# A nanobody against a GIY-YIG nuclease family protein

The target is a GIY-YIG nuclease family protein from Bacteroidota.

Target sequence: MPELFYIYVLESLSSNKRYVGMTIDINRRLKEHNAGKSKFTNAFKPWKIIYSETANSRKSARGREKYLKSAAGRRFLKNIFSLND

Starting nanobody, numbered sequentially along the chain: QVQLVESGGGLVQAGGSLRLSCAASRSVLSIHTIGWYRQAPGKQRELVADINDGGDTMYADSVKGRFTIARDNAKNTAYLQMNSLKPEDTAVYYCNALVGGSVRYSLWGQGTQVTVSS

In silico complex, binder last:
């Protein structure tokens, strides 16, 4: 079975800040962020996942991660969440 | 489009109980994480409880031991049993779910008012 890569967007429950990351185990990674295992995400924990997608390769996942971190990716997410208001 | 519908809110005396329900409008969508948030007037929306598709739960410290979240995957529904209610539990309660397949996104319900009188 091919290994799936998750590209995910977190939103801070305390500050509305967002974080984009990539992992093969999204539930474990979220627990790590909420346990303060990353310097950036520790400052704004707790976090919840507001968006994710999968990719079948690390290369494809990194491309999607870069996109979601970009201005175009931020506009994409804004449009999704505005339409679901 | 998928919508989340909350029900079960209302007016209750302190010490009483309410059970909130949150159902997705389409039964074929996968729900991965579903939970409850609340917002009192003049305050930020805060997590109350959530549950993932593996059954792992998280609770705000202020509700531990009093509130219980459960899900019924066959009905795409989550329940929040609220016992020993206090006036400070008064808020609009919102359901939130992470939905989808290979692409997942978070949806909010419209909210249900819970009022706890002393």
């Amino acid at each position: 079975m091919p290994e799936l890569f998750y590209i995910y967007v977190l939103e801070s429950l305390s500050s509305n800040k967002r974080y984009v990351g990539m992992t093969i185990d999204i539930n474990r990674r979220l627990k790590e962020h909420n346990a303060g295992k990353s310097k950036f995400t520790n400052a704004f924990k707790p976090w919840k996942i507001i968006y994710s997608e999968t990719a079948n390769s690390r290369k494809s996942a990194r491309g999607r991660e870069k996109y979601l971190k970009s201005a175009a990716g931020r506009r994409f997410l804004k449009n999704i969440f505005s339409l679901n208001d | 489009q998928v919508q989340l519908v909350e029900s079960g809110g209302g007016l209750v005396q302190a010490g009483g109980s309410l059970r909130l329900s949150c159902a997705a409008s389409r039964s074929v969508l996968s729900i991965h994480t579903i939970g409850w948030y609340r917002q009192a007037p003049g305050k930020q929306r805060e997590l109350v409880a959530d549950i993932n598709d593996g059954g792992d739960t998280m609770y705000a410290d202020s509700v531990k031991g009093r509130f219980t979240i459960a899900r019924d995957n066959a009905k795409n529904t989550a329940y929040l049993q609220m016992n020993s209610l206090k006036p400070e539990d008064t808020a609009v309660y919102y359901c939130n779910a992470l939905v989808g397949g290979s692409v997942r996104y978070s949806l909010w319900g419209q909210g249900t008012q819970v009022t706890v009188s002393s």

Every structure and outcome here is a computational prediction, and none is a laboratory measurement.

## CDR2, CDR3 and the target's strand

For the first variant, Asp56→Tyr/Leu98→Ala, binding probably deteriorates sharply relative to the starting design, which is the incumbent, or best design so far. The binder's Asp56, in CDR2, forms a salt bridge with the target's helical Lys31, while Leu98, in CDR3, rests on the target's strand residue Ile49. Tyrosine removes the charge and alanine most of the hydrophobic surface. The variant has no reliable pose, and either loss could be responsible.

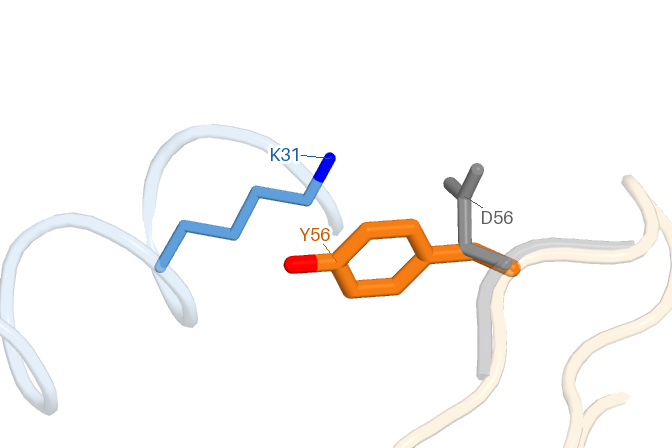
Asp56→Tyr laid onto the earlier pose near the target's Lys31, with the old side chain gray, the new one orange and target residues blue. In every panel, a dashed line is a polar contact in that particular model; the description keeps to bonds found in a majority of the models.

The next step tries Val103→Pro/Tyr105→Phe, and predicted binding drops far below the incumbent's. In CDR3, Val103 lies against the target's Tyr51 and Tyr105 against its Asn84. Phenylalanine removes only a hydroxyl, whereas proline constrains a stretch of backbone that pairs with the target's strand. Proline is a plausible culprit, but no dependable complex emerges to check this.

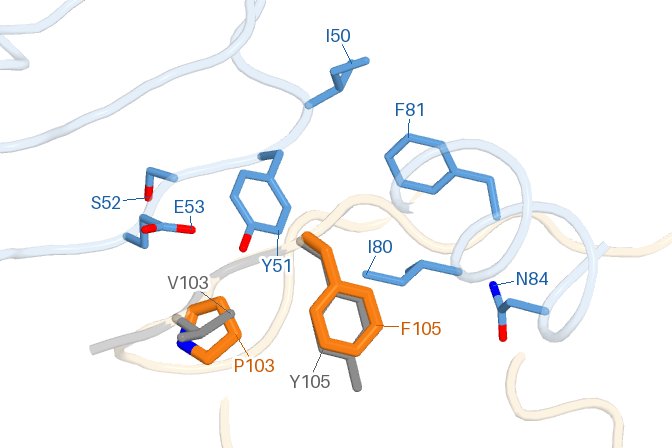
Val103→Pro/Tyr105→Phe with the target's Ile50 to Glu53, Ile80, Phe81 and Asn84.

With Arg104→His/Leu107→Phe, the binder's modelled hold loosens greatly. Arg104 makes a backbone-to-backbone hydrogen bond with the target's Ser52, and Leu107 touches the target's helical Asn84. Both CDR3 positions receive rigid rings, which may fit poorly, and the binder's placement becomes uncertain.

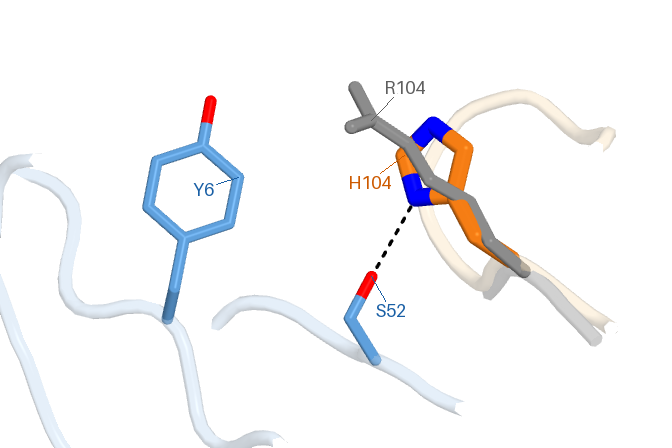
Arg104→His beside the target's Tyr6 and Ser52.

The Asn52→Tyr/Arg104→Asn pair severely compromises predicted affinity. The binder's Asn52, in CDR2, only grazes the target's helical Asn27, and tyrosine adds considerable bulk there. Asparagine at 104 could in principle keep the backbone bond to the target's Ser52, but no trustworthy pose is found.

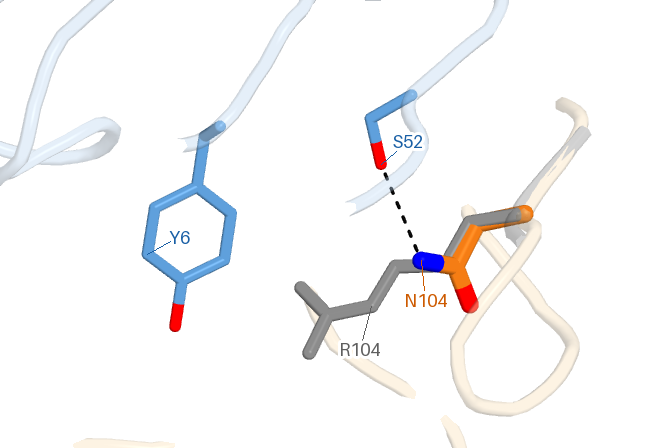
Arg104→Asn beside the target's Tyr6 and Ser52.

The Asp53→Tyr/Leu107→Phe variant looks, by prediction, like a much worse binder than the incumbent. The binder's Asp53, in CDR2, sits at the fringe of the target's Asn27, and Leu107 meets its Asn84. Again the complex is poorly defined. Phe107 has now appeared in both this variant and an earlier losing one, which raises suspicion without isolating it.

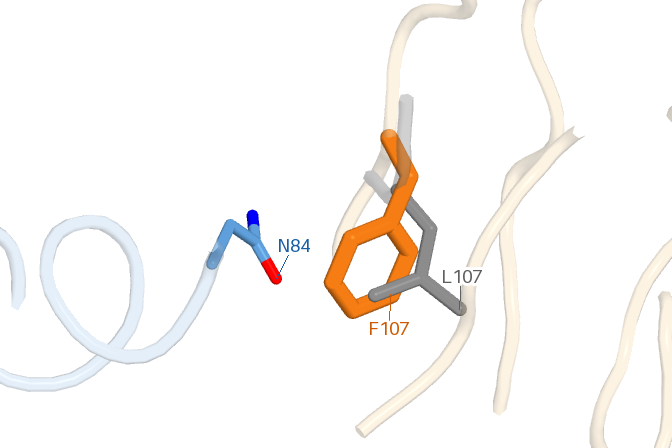
Leu107→Phe next to the target's Asn84.

Asn52→Ile/Leu107→Thr is expected to weaken binding greatly. Isoleucine removes a hydrogen-bonding amide near the target's Asn27, and threonine offers its Asn84 less surface than leucine does. Without a settled pose, these effects cannot be separated.

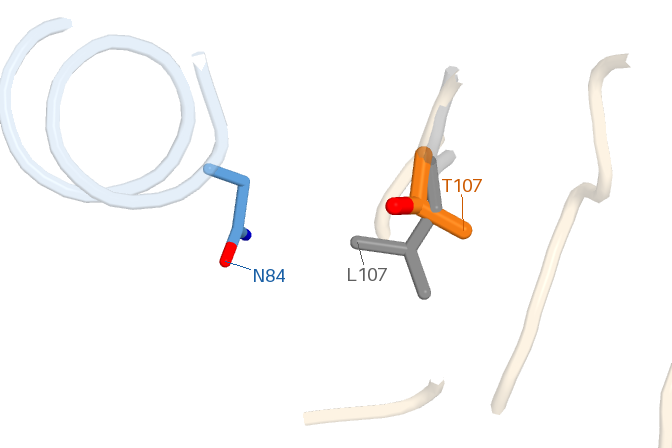
Leu107→Thr laid onto the earlier pose, next to the target's Asn84.

For Asn96→Tyr/Arg104→Ser, binding probably deteriorates a great deal. Asn96, at the base of CDR3, lies against the target's Lys48, as do the binder's framework residues Tyr37 and Trp108, so a tyrosine may crowd the site. Serine removes most of the side chain at 104, opposite the target's Ser52. No convincing arrangement results.

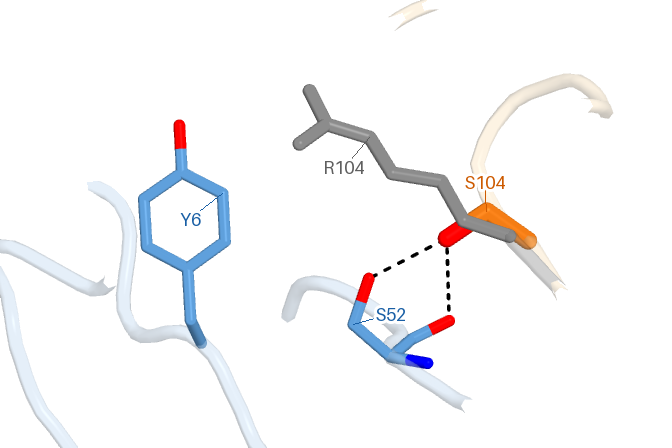
Arg104→Ser beside the target's Tyr6 and Ser52.

## The strand pairing and the helix beside it

The next step tries Ser102→Gly/Ser106→Leu, and modelled binding drops. Both CDR3 positions keep their backbone hydrogen bonds, 102 with the target's Thr54 and 106 with its Ile50. Leucine also keeps the packing against Ile50, but it merely leans on the target's Lys48, where serine made a hydrogen bond. That lost bond, or the flexibility of glycine, may explain the decline.

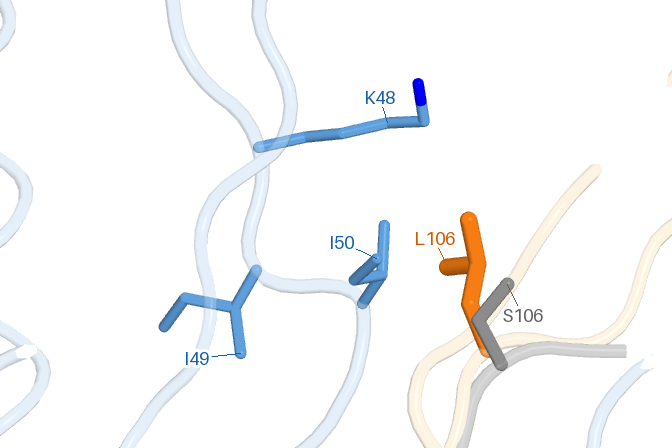
Ser106→Leu with the target's Lys48, Ile49 and Ile50.

With Arg104→Gln/Tyr105→Ile, the binder's predicted hold tightens, and this variant becomes the incumbent. Gln104 preserves the backbone bond to the target's Ser52. Where Tyr105 touched the polar Asn84, Ile105 nestles against the target's Tyr51, Ile80 and Phe81, a hydrophobic patch between strand and helix that should suit a branched aliphatic side chain.

Elsewhere, the binder's His32 in CDR1 and Asn52 in CDR2 gain hydrogen bonds to the target's Asn27, and Leu98 reaches its Ile50. The whole binder seems better seated, although the credit belongs to the pair of substitutions.

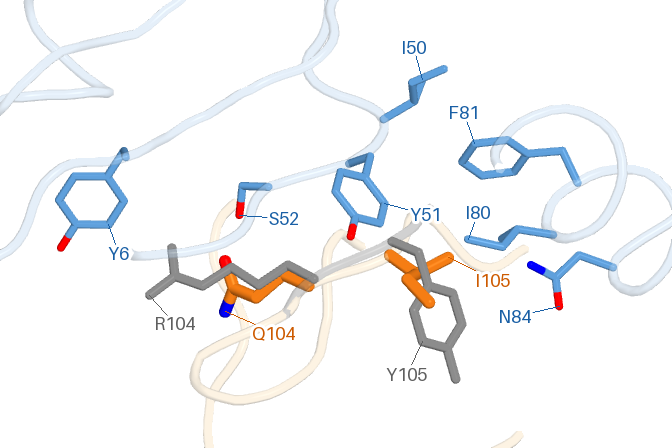
Arg104→Gln/Tyr105→Ile with the target's Tyr51, Ser52, Ile80, Phe81 and Asn84.

The Asn96→Phe/Ser102→Thr pair badly compromises computed affinity. In the incumbent, Asn96 just brushes the target's Lys48 and Ser102 pairs with the backbone of its Thr54. The variant cannot be placed with confidence. Like the earlier tyrosine, phenylalanine may be too large for position 96, though neither is tested alone.

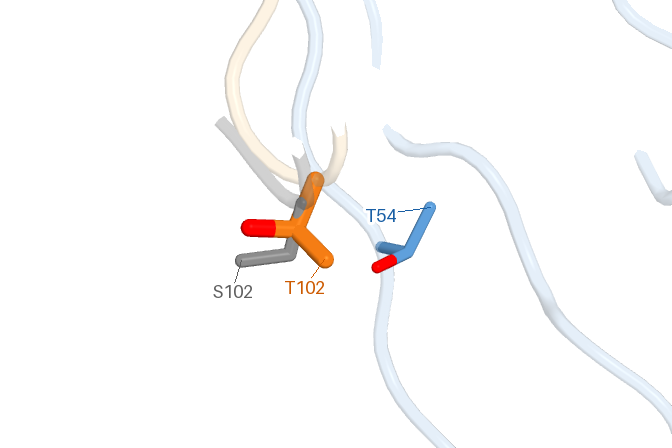
Ser102→Thr beside the target's Thr54.

## The Asn27 helix and the ends of the strand

The His32→Met/Asn52→His variant looks far worse than the incumbent in the prediction. Met32 gives up the hydrogen bond to the target's Asn27 and settles on its Tyr6 and Ile26. His52 still bonds to Asn27 and also presses against it, while the binder's Asn96 packs more closely on the target's Lys48. The added packing apparently does not replace the polar contact, but the contacts hardly explain so large a drop.

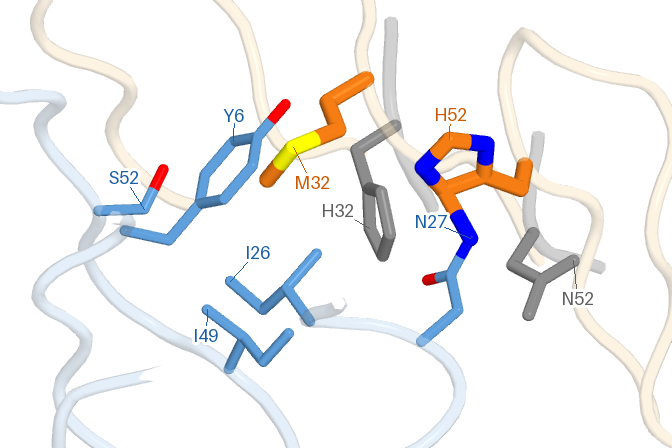
His32→Met/Asn52→His with the target's Tyr6, Ile26 and Asn27.

Ser102→Val/Gln104→Arg is expected to weaken binding. The backbone bonds to the target's Thr54 and Ser52 survive. However, the binder's His32 and Asn52 lose their bonds to Asn27, and Leu98 leaves the target's Ile50. These are the very contacts that arrived with Gln104/Ile105, which suggests that glutamine helps seat the binder, although Val102 may contribute to the loss.

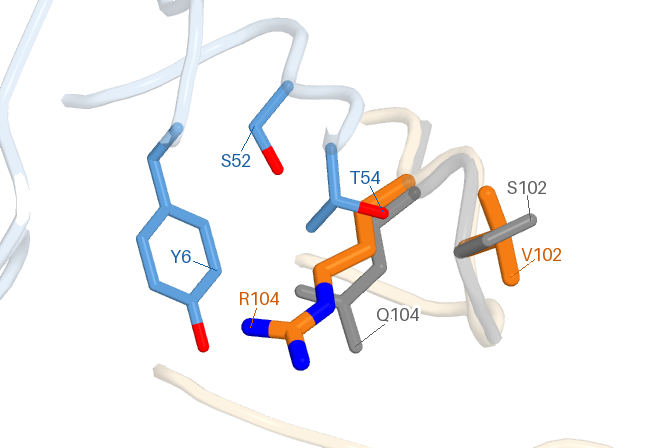
Ser102→Val/Gln104→Arg with the target's Tyr6, Ser52 and Thr54.

For Asn52→Ser/Asp56→Arg, binding probably deteriorates steeply. In the incumbent, Asn52 bonds to the target's Asn27, and Asp56 both touches its Lys31 and forms a salt bridge with it. Serine may be too short to reach, and arginine puts like charges face to face. Either could explain why no credible pose remains.

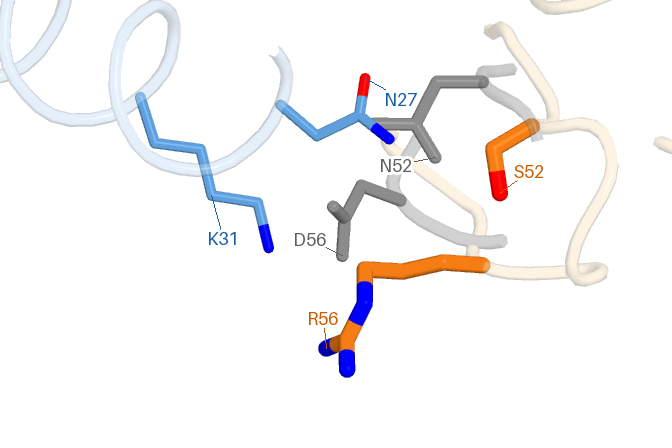
Asn52→Ser/Asp56→Arg with the target's Asn27 and Lys31.

The next step tries Gln104→Arg/Ser106→Pro, and predicted binding falls. Arg104 keeps the backbone bond to the target's Ser52. Proline has neither a backbone NH nor a hydroxyl, and position 106 abandons the target's Ile50 and Lys48 for its Ile80 and Phe81.

The pose shifts: the binder's Thr33 and Leu47 now meet the target's Lys48, and Gln44 bonds to its Asn16. Meanwhile Tyr37 leaves the target's Leu13, and His32 and Asn52 release its Asn27, as in the previous return to Arg104. The new contacts seem not to repay these losses.

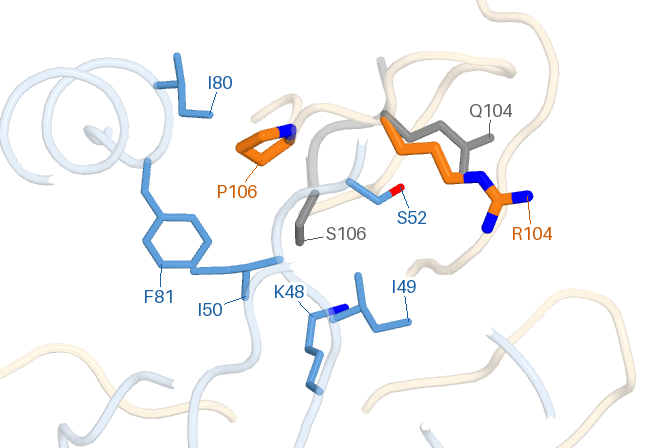
Gln104→Arg/Ser106→Pro with the target's Lys48, Ile50, Ser52, Ile80 and Phe81.

With Asp53→Asn/Gly54→Ser, the modelled hold tightens, and the variant takes over as incumbent. The binder's Asp53 by now has a hydrogen bond to the target's Asn27, and neutral Asn53 keeps it. Ser54 adds a bond where glycine scarcely made contact, and Leu107 regains its packing on the target's Asn84. An amide both donates and accepts hydrogen bonds, which may be why Asn27 suits this ring of small polar partners.

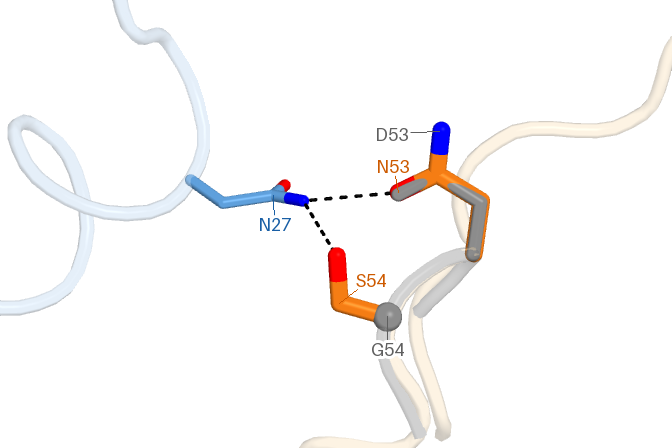
Asp53→Asn/Gly54→Ser around the target's Asn27.

The Asn52→Asp/Ser102→Val pair strongly compromises predicted affinity. The binder's Asp52 loses the hydrogen bond to the target's Asn27 and only skims that residue and Lys31. Aspartate matches asparagine in shape but lacks its side-chain donor, a possible cause. Val102 keeps the backbone bond to the target's Thr54, yet it also appeared in an earlier losing variant and cannot be cleared.

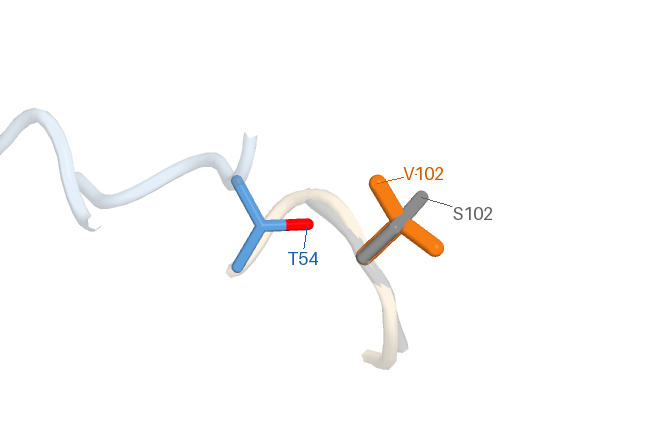
Ser102→Val beside the target's Thr54.

## CDR3 and its CDR2 neighbors

The Ser102→Lys/Leu107→Ile variant is predicted to be a better binder than the incumbent, and replaces it. Lys102 makes the same backbone bond to the target's Thr54, while Ile107 gives up the packing on its Asn84 and finds no lasting partner. The contacts do not explain the gain, but they suggest that packing from 107 is dispensable.

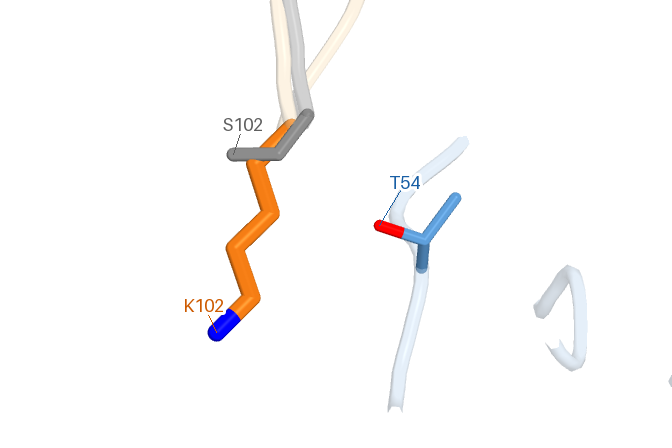
Ser102→Lys beside the target's Thr54.

Asn52→Gln/Ser106→Thr is expected to weaken binding. The longer Gln52 loses the bond to the target's Asn27 and merely brushes it and Leu30. Thr106 retains the backbone bond and packing with the target's Ile50 but, despite its hydroxyl, makes no bond to Lys48. The binder's Ser54 also lets go of Asn27, and Leu98 of Ile50. Even conservative changes seem to upset the geometry here.

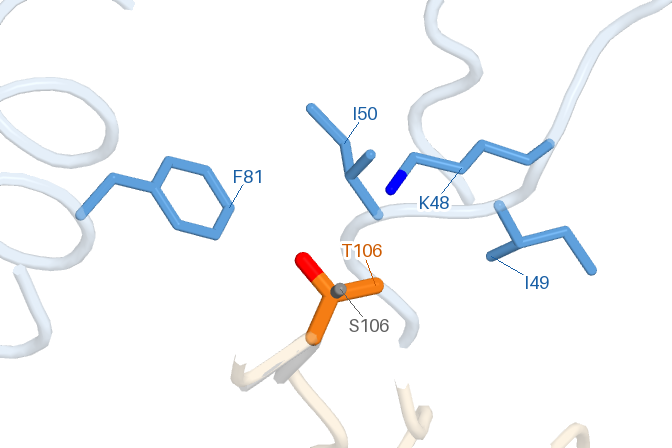
Ser106→Thr with the target's Lys48, Ile49, Ile50 and Phe81.

For Asp56→Gly/Leu98→Ile, binding probably deteriorates drastically. Glycine erases the salt bridge and packing with the target's Lys31. Isoleucine moves the branch point of a side chain that rests on the target's Ile49 and Ile50. No firm pose emerges, as in the other variants that replace Asp56.

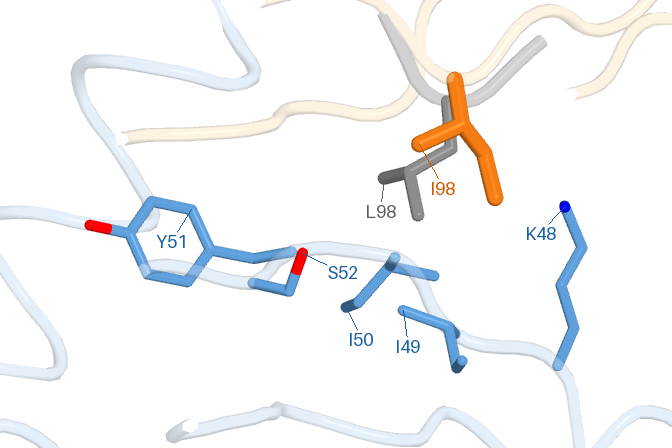
Leu98→Ile with the target's strand from Lys48 to Ser52.

## The whole interface

The best design overall carries Asp53→Asn/Gly54→Ser/Ser102→Lys/Arg104→Gln/Tyr105→Ile/Leu107→Ile. It is predicted to bind far better than the starting nanobody, with a confidently modelled interface.

Final sequence: QVQLVESGGGLVQAGGSLRLSCAASRSVLSIHTIGWYRQAPGKQRELVADINNSGDTMYADSVKGRFTIARDNAKNTAYLQMNSLKPEDTAVYYCNALVGGKVQISIWGQGTQVTVSS

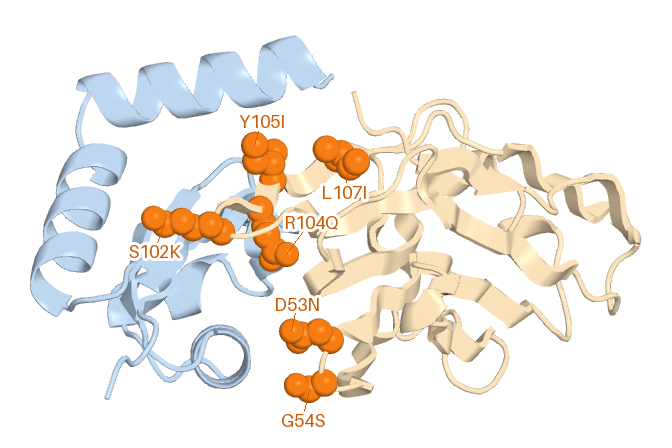
The final complex, with the target pale blue, the binder pale orange and the side chains that differ from the start as orange spheres.

The predictions favor a CDR3 that pairs with the target's strand, through backbone bonds from binder positions 102, 104 and 106 to the target's Thr54, Ser52 and Ile50. Side chains still appear to matter: the best design has lysine at 102, glutamine at 104 and serine at 106, which also bonds to the target's Lys48. Aliphatic residues supply the packing, with Leu98 on the target's Ile49 and Ile50, Val103 on its Tyr51, and Ile105 in its Tyr51, Ile80 and Phe81 patch.

On the other helix, the target's Asn27 is best served by polar partners, namely the binder's His32, Asn52, Asn53 and Ser54, and its Lys31 by an acid, Asp56. The binder's Asn96 bonds to the target's Lys48, while framework Tyr37 and Leu47 cover its Leu13.

The predictions argue against proline in the pairing strand, aromatic rings at 96 or 107, a return to arginine at 104, and replacing Asn52, Asp56, Leu98 or Ser106. Because every step changes a pair of residues, each of these single-position preferences remains an inference.